# A nanobody against a VRR-NUC domain protein

A tyrosine near the end of the target's last helix offers a binder a broad aromatic surface. The target is a VRR-NUC domain-containing protein from Bacillota, and the binder is a nanobody. However plausible they look, all structures and binding effects here are predictions, not measurements.

Target: MLEREVEKYFKEQVENTSSYCLKFTSPGTRGVPDRIVVSDRGVFFVELKRPKGGRLSPWQRRWRKKFRDLGHEVIVIHDKEGVDDFVNCYLA

Starting nanobody: QVQLVESGGGLVQAGGTLKLSCAASGSTYPIITMAWYRQAPGKQRELVASIDFLNEIEYADSVKGRFTISKDNAENTLYLRMNSLKPEDTAVYYCKAYQHVNREGVQYWGQGTQVTVSS

Predicted structure:
Amino acid sequence: MLEREVEKYFKEQVENTSSYCLKFTSPGTRGVPDRIVVSDRGVFFVELKRPKGGRLSPWQRRWRKKFRDLGHEVIVIHDKEGVDDFVNCYLA
Amino acid sequence: QVQLVESGGGLVQAGGTLKLSCAASGSTYPIITMAWYRQAPGKQRELVASIDFLNEIEYADSVKGRFTISKDNAENTLYLRMNSLKPEDTAVYYCKAYQHVNREGVQYWGQGTQVTVSS
């Protein structure tokens, strides 16, 4: 299963709730989290990775550390099951 | 309000093993991530290992292959098994929990447990 398929499924499942799944970018900066999820239950930062071989890059690990140092978690999701668990636990 | 209580620290010779525990109580919200951090005198607090509600695990490079993080969801307890301990692992080890409370991300920290590794 490709990373793009996880991304598409994630967006679809998030938007089937009353939530928005937005691409998060910082031009000129590598490794910020892939998605920001805006919901009536809070704001979440999410990295989407393919089920096999998907790893945080060194830039993504560095940004995850920076976010954590300021009190924010970056949730890493690898597959449809992880998407379903996230949506059911935090958005439904 | 989450309360975190660490235990299992102590004095151990280099090459030894310790198992740290962190009991979490008082939470009515799901915990997103639990983690072990450590701080040696004069150094910044650093991540040792983390595990989230999806069982995604991260280790610091300095402990990978020697330390194992795990959790028991039924007991709301986080563990850190530390093998092949080195004097540079000497630090206060802190348990951290992260959750969303009323739309906000909130961190909770334990009071820490001392690990001292003698040569």

Numbering is sequential along each chain, with no antibody scheme. Mutated residues belong to the binder, and the partners they contact belong to the target. Each mutant is built on and compared with the reference, the best design so far.

## 1. Positions 33, 54 and 96

Aspartate stands in place of Thr33, glycine in place of Leu54 and arginine in place of Lys96. Thr33 hydrogen-bonds to Glu73, Lys96 forms a salt bridge with it, and Leu54 lies against Ile77, Gly82 and Asp85. This mutant is predicted to be far less able to bind. No reliable complex emerges; repulsion from Glu73 and lost packing may both contribute.

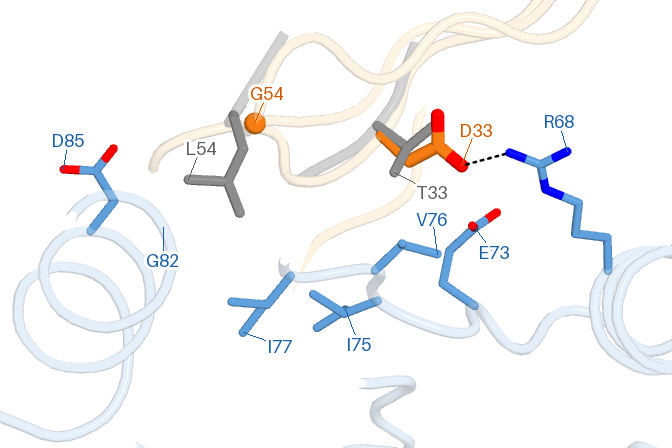
Binder Gly54 and Asp33 near target Ile77, Gly82 and Glu73, with old side chains gray, new ones orange and target residues blue. Throughout, dashed lines are the polar contacts of just the one model drawn; only those that persist from model to model count as bonds in the text.

## 2. Positions 52, 98 and 103

Here we have asparagine in place of Asp52, phenylalanine in place of Tyr98 and lysine in place of Arg103. Asp52 grazes Val76, Tyr98 rests on Glu73, and Arg103 contacts Asp40 and Arg41. The combination is computed to be favorable and becomes the reference. Phe98 adds His72, Asn52 brushes Ile75 and Val76, and Lys103 keeps the arginine's contacts. Binder Glu56 trades a hydrogen bond to His78 for a salt bridge with Arg64. No single mutation can be credited.

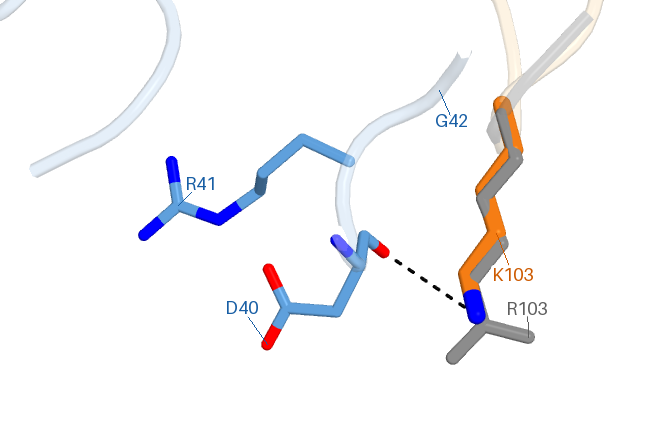
Lysine in place of Arg103, beside target Asp40 and Arg41.

## 3. Positions 50, 58 and 98

Asparagine goes in place of Ser50, aspartate in place of Glu58 and leucine in place of Phe98. Ser50 hydrogen-bonds to Arg68, Glu58 pairs with Arg64 and Arg68, and Phe98 covers His72 and Glu73. As a result, predicted affinity decreases sharply. The binding mode is uncertain, so contacts cannot tell us why.

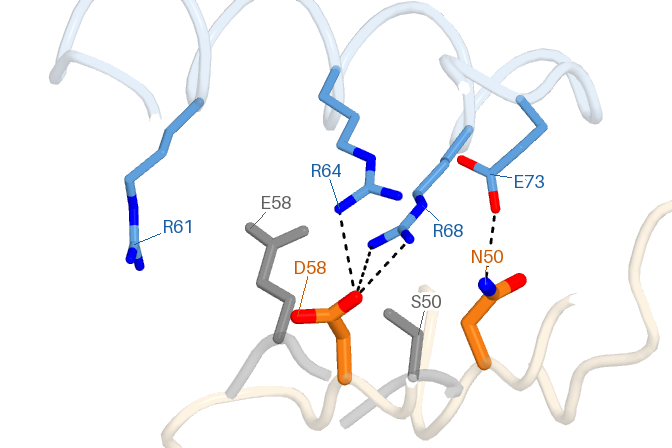
Binder Asp58 and Asn50, with target Arg61, Arg64 and Arg68.

## 4. Positions 30 and 54

This mutant has lysine in place of Pro30, which touches Tyr90, and valine in place of Leu54, which touches Ile77, Gly82 and Asp85. The modelled verdict is improvement, and both carry forward. Lys30 stays on Tyr90, while Val54 keeps only Gly82. Binder Asn52 gains a hydrogen bond to the Val76 backbone, though binder Lys96 loses its salt bridge. Perhaps the smaller valine lets CDR2 settle closer.

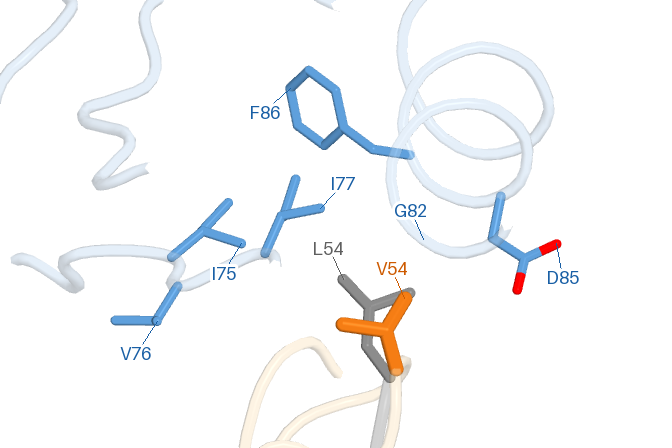
Valine in place of Leu54, near target Ile77, Gly82 and Asp85.

## 5. Positions 31, 98 and 100

Next come threonine in place of Ile31, glutamate in place of Phe98 and tyrosine in place of His100. Ile31 skims Tyr90, Phe98 covers His72 and Glu73, and His100 meets Phe44, Tyr90 and the Arg41 backbone. Predicted recognition is much poorer than in the reference, with no dependable pose. An acid beside Glu73 is one suspect.

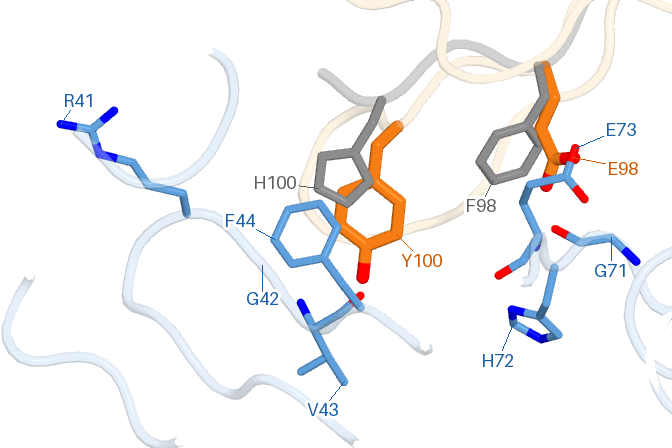
Binder Tyr100 and Glu98 laid onto the reference pose, near target Phe44 and Glu73.

## 6. Positions 53 and 58

The binder takes leucine in place of Phe53 and lysine in place of Glu58. Phe53 nestles against Asp85, Phe86 and Tyr90, while Glu58 pairs with Arg64 and Arg68. Computed affinity falls steeply, and docking is uncertain. Losing the ring and facing arginines with a positive charge could each be costly.

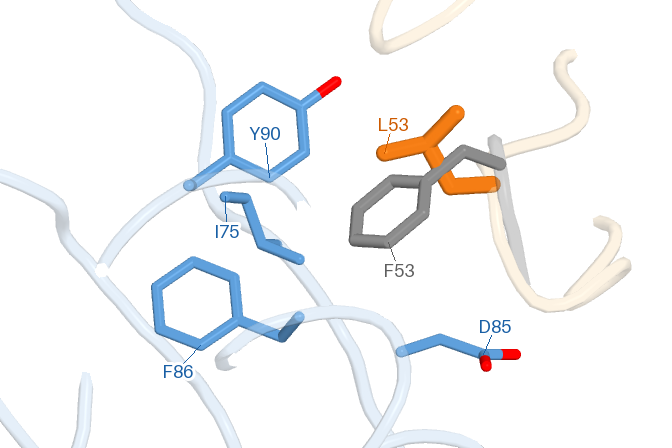
Leucine in place of Phe53, laid onto the reference pose near target Phe86 and Tyr90.

## 7. Positions 33, 58 and 98

Consider lysine in place of Thr33, proline in place of Glu58 and leucine in place of Phe98. Thr33 and Phe98 both contact Glu73, and Glu58 holds two arginines. The mutant is expected to bind far less well, and no convincing complex forms. Proline cannot make salt bridges and may distort the strand, but the causes are entangled.

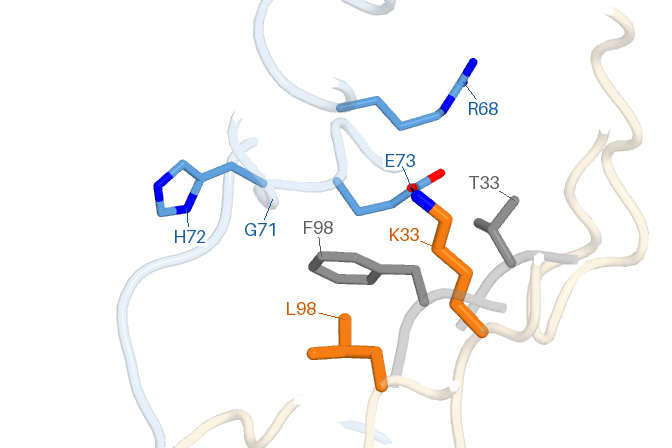
Binder Lys33 and Leu98, with target His72 and Glu73.

## 8. Positions 54, 98 and 107

Leucine returns in place of Val54 and tyrosine in place of Phe98, with aspartate in place of Gln107. Val54 touches Gly82, Phe98 covers His72 and Glu73, and Gln107 grazes Arg68 and Gly71. The set is predicted to be strongly unfavorable. Leu54 regains Ile77 and Asp85, Tyr98 loses His72, and Asp107 finds no lasting partner. Binder Asn52 loses its bond to Val76, which fits the idea that leucine props CDR2 away.

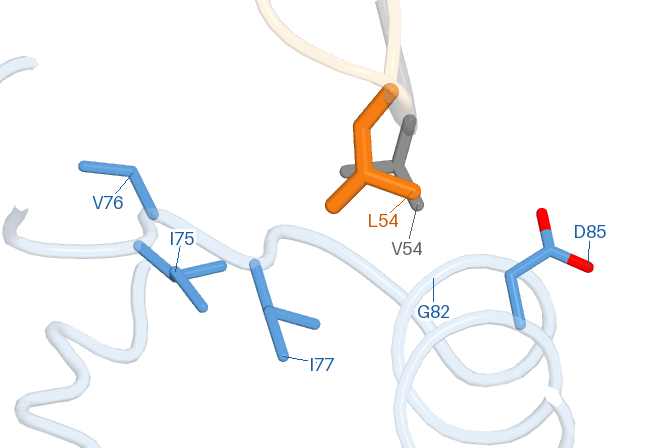
Leucine in place of Val54, near target Val76, Ile77 and Asp85.

## 9. Position 33

The one mutation is leucine in place of Thr33, whose hydroxyl bonds to Glu73. Predicted affinity decreases. Leucine still touches Glu73 but cannot hydrogen-bond to it. Although binder Lys96 recovers its salt bridge, binder Ser50 loses Arg68. A small polar side chain seems to suit this spot.

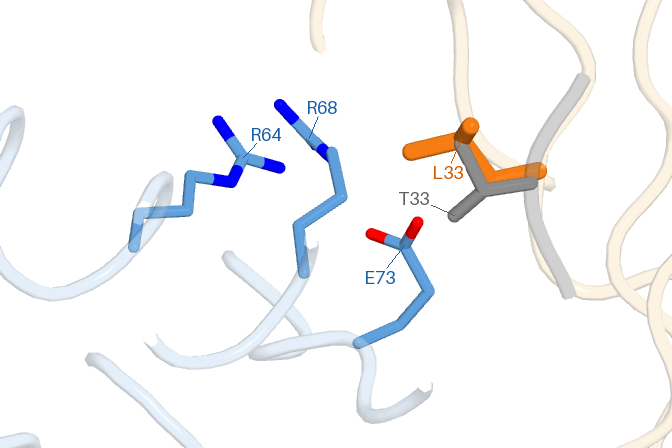
Leucine in place of Thr33, with target Arg68 and Glu73.

## 10. Position 53

Now histidine stands in place of Phe53, the ring against Asp85, Phe86 and Tyr90. The computed verdict is severe impairment, with no trustworthy pose. Histidine is smaller and more polar, so this patch probably needs a large hydrophobic ring, consistent with mutant 6.

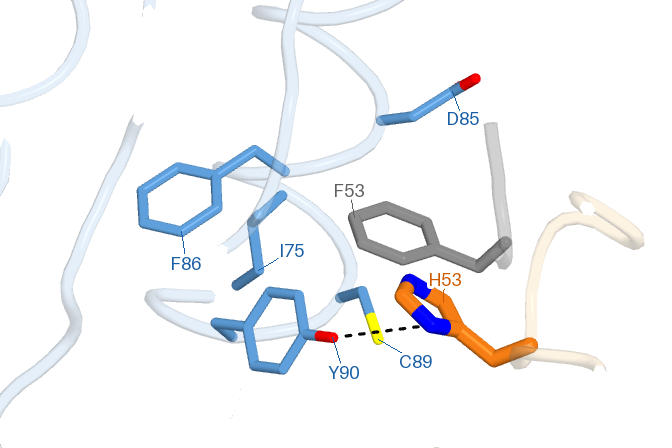
Histidine in place of Phe53, near target Asp85, Phe86 and Tyr90.

## 11. Positions 56 and 58

Aspartate goes in place of both Glu56 and Glu58. Both pair with Arg64; Glu56 also touches Val76 and His78, and Glu58 reaches Arg68. Modelled recognition is poorer than in the reference. Yet the salt bridges persist, Asp56 hydrogen-bonds to His78, and Asp58 adds Arg61. These contacts do not explain the decline.

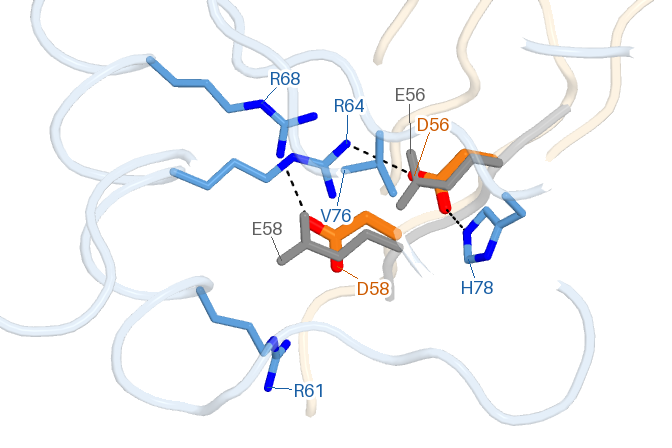
Binder Asp56 and Asp58, with target Arg61, Arg64, Arg68 and His78.

## 12. Positions 31 and 50

We put methionine in place of Ile31, at the edge of Tyr90, and arginine in place of Ser50, which bonds to Arg68. Expected affinity falls greatly, and the binder finds no clear pose. A bulky cation beside Arg64 and Arg68 is the likelier cause, though it is not isolated.

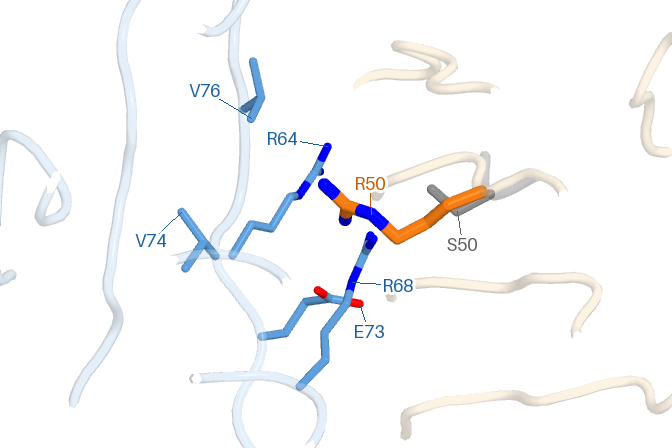
Arginine in place of Ser50, laid onto the reference pose near target Arg64 and Arg68.

## 13. Position 52

This mutant carries tryptophan in place of Asn52, which bonds to the Val76 backbone. It is predicted to be much less able to bind. The ring reaches Arg64, Glu73, Val74 and Ile75, but binder Thr33 and Ser50 lose their hydrogen bonds, and binder Phe53 leaves Phe86. The bulk apparently wedges the interface apart.

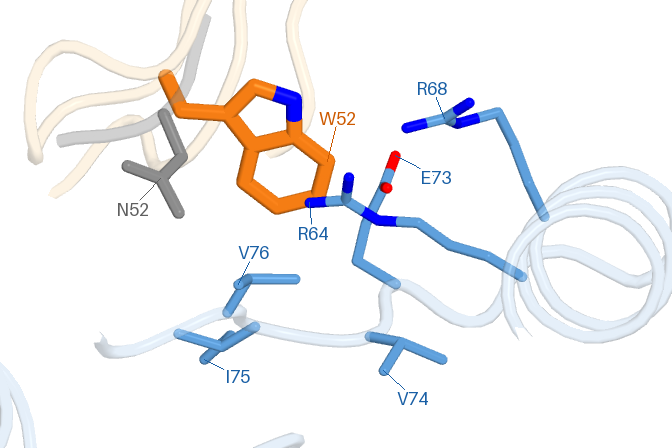
Tryptophan in place of Asn52, against target Arg64, Glu73, Val74 and Ile75.

## 14. Position 105

Threonine goes in place of Gly105, a CDR3 residue without a stable partner. The mutation is favorable in the model and joins the reference. Thr105 only brushes Gly71 and Glu73, but binder Lys30, Glu58 and Phe98 gain packing against Cys89, Arg61 and Arg68, respectively. The benefit may be indirect, through a stiffer loop.

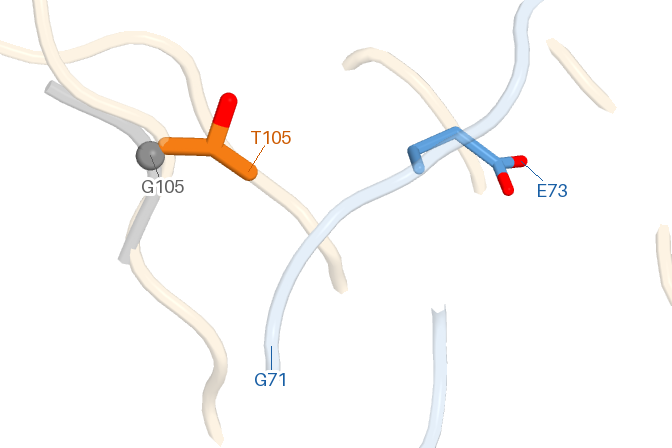
Threonine in place of Gly105, near target Gly71 and Glu73.

## 15. Position 56

Here arginine stands in place of Glu56, which pairs with Arg64 and touches Val76 and His78. Computed affinity decreases. Arginine keeps that packing and bonds to the backbone of target Gly54, but this evidently fails to repay the lost salt bridge.

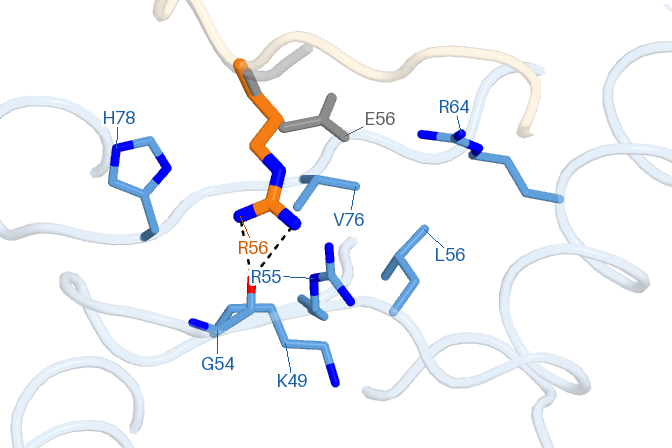
Arginine in place of Glu56, with target Gly54, Arg64, Val76 and His78.

## 16. Position 30

Take leucine in place of Lys30, which lies along Cys89 and Tyr90 and bonds to the Cys89 backbone. The predicted verdict is essentially no change, so lysine stays. Leucine keeps the packing without the hydrogen bond, suggesting that charge matters little here.

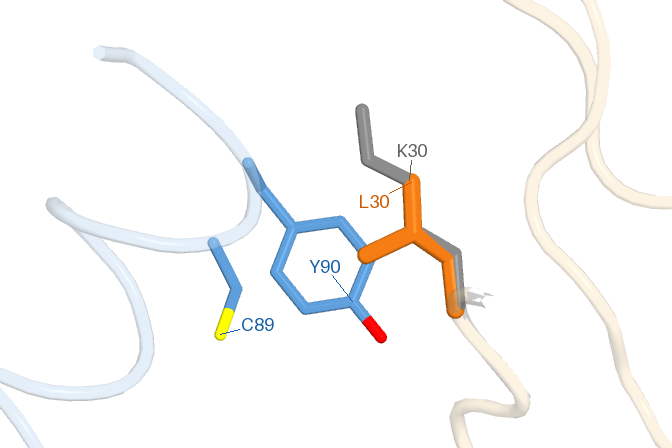
Leucine in place of Lys30, beside target Cys89 and Tyr90.

## 17. Positions 32, 50 and 96

The mutations are valine in place of Ile32, aspartate in place of Ser50 and glutamine in place of Lys96. Ile32 contacts Ile75 and Tyr90, Ser50 bonds to Arg68, and Lys96 now bonds to that arginine's backbone. Predicted recognition is poorer than in the reference. Val32 keeps both partners, while Gln96 has none. Asp50 pairs with Arg64 and Arg68, but binder Glu56 loses Arg64, possibly through competition.

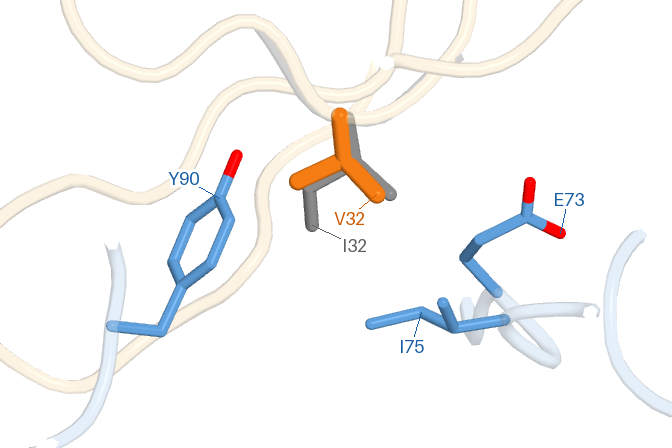
Valine in place of Ile32, near target Ile75 and Tyr90.

## 18. Position 50

The binder receives only aspartate in place of Ser50, the hydrogen-bond partner of Arg68. Its modelled affinity falls. Asp50 again pairs with both arginines, while binder Glu56 loses Arg64 and binder Glu58 loses its packing on Arg61. An extra acid seems to disturb an arginine cluster that already has partners.

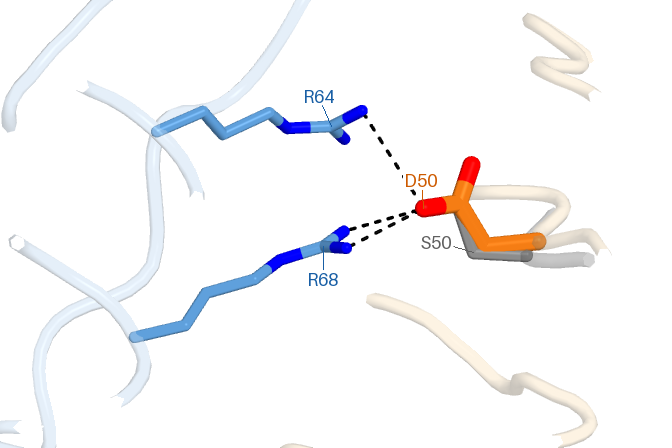
Aspartate in place of Ser50, facing target Arg64 and Arg68.

## What the target favors

The best design is mutant 14, predicted to bind far better than the start. It combines Lys30, Asn52, Val54, Phe98, Lys103 and Thr105.

Final nanobody: QVQLVESGGGLVQAGGTLKLSCAASGSTYKIITMAWYRQAPGKQRELVASINFVNEIEYADSVKGRFTISKDNAENTLYLRMNSLKPEDTAVYYCKAFQHVNKETVQYWGQGTQVTVSS

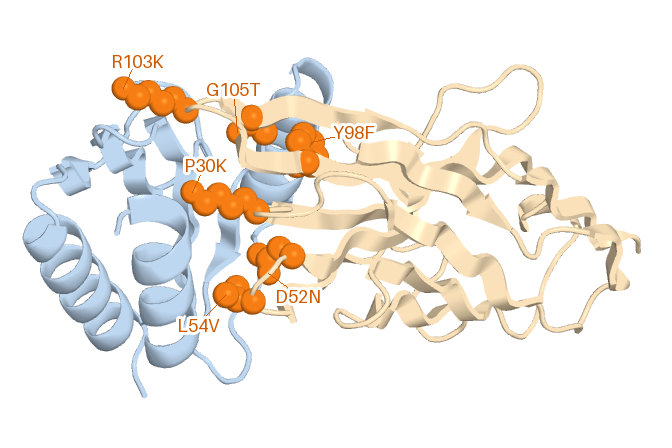
The final complex, with target pale blue, binder pale orange and changed side chains as orange spheres.

The predictions favor hydrophobic cover for the target's Ile75, Phe86 and Tyr90, supplied by binder Phe53 and Ile32, with His100 extending to Phe44. Position 30 accepts lysine or leucine. The target's Arg61, Arg64 and Arg68 are best met by binder glutamates at 56 and 58 and a small, neutral serine at 50.

Around target Glu73, the models prefer threonines at binder positions 33 and 105, alongside phenylalanine at 98. Near target Val76 and Gly82, they favor compact binder residues: asparagine at 52 and probably valine at 54.

They argue against bulk at 52, a smaller or polar residue at 53, charge at 50, and shortening both glutamates or reversing their charge. Added contacts appear to be of little use when they displace existing ones.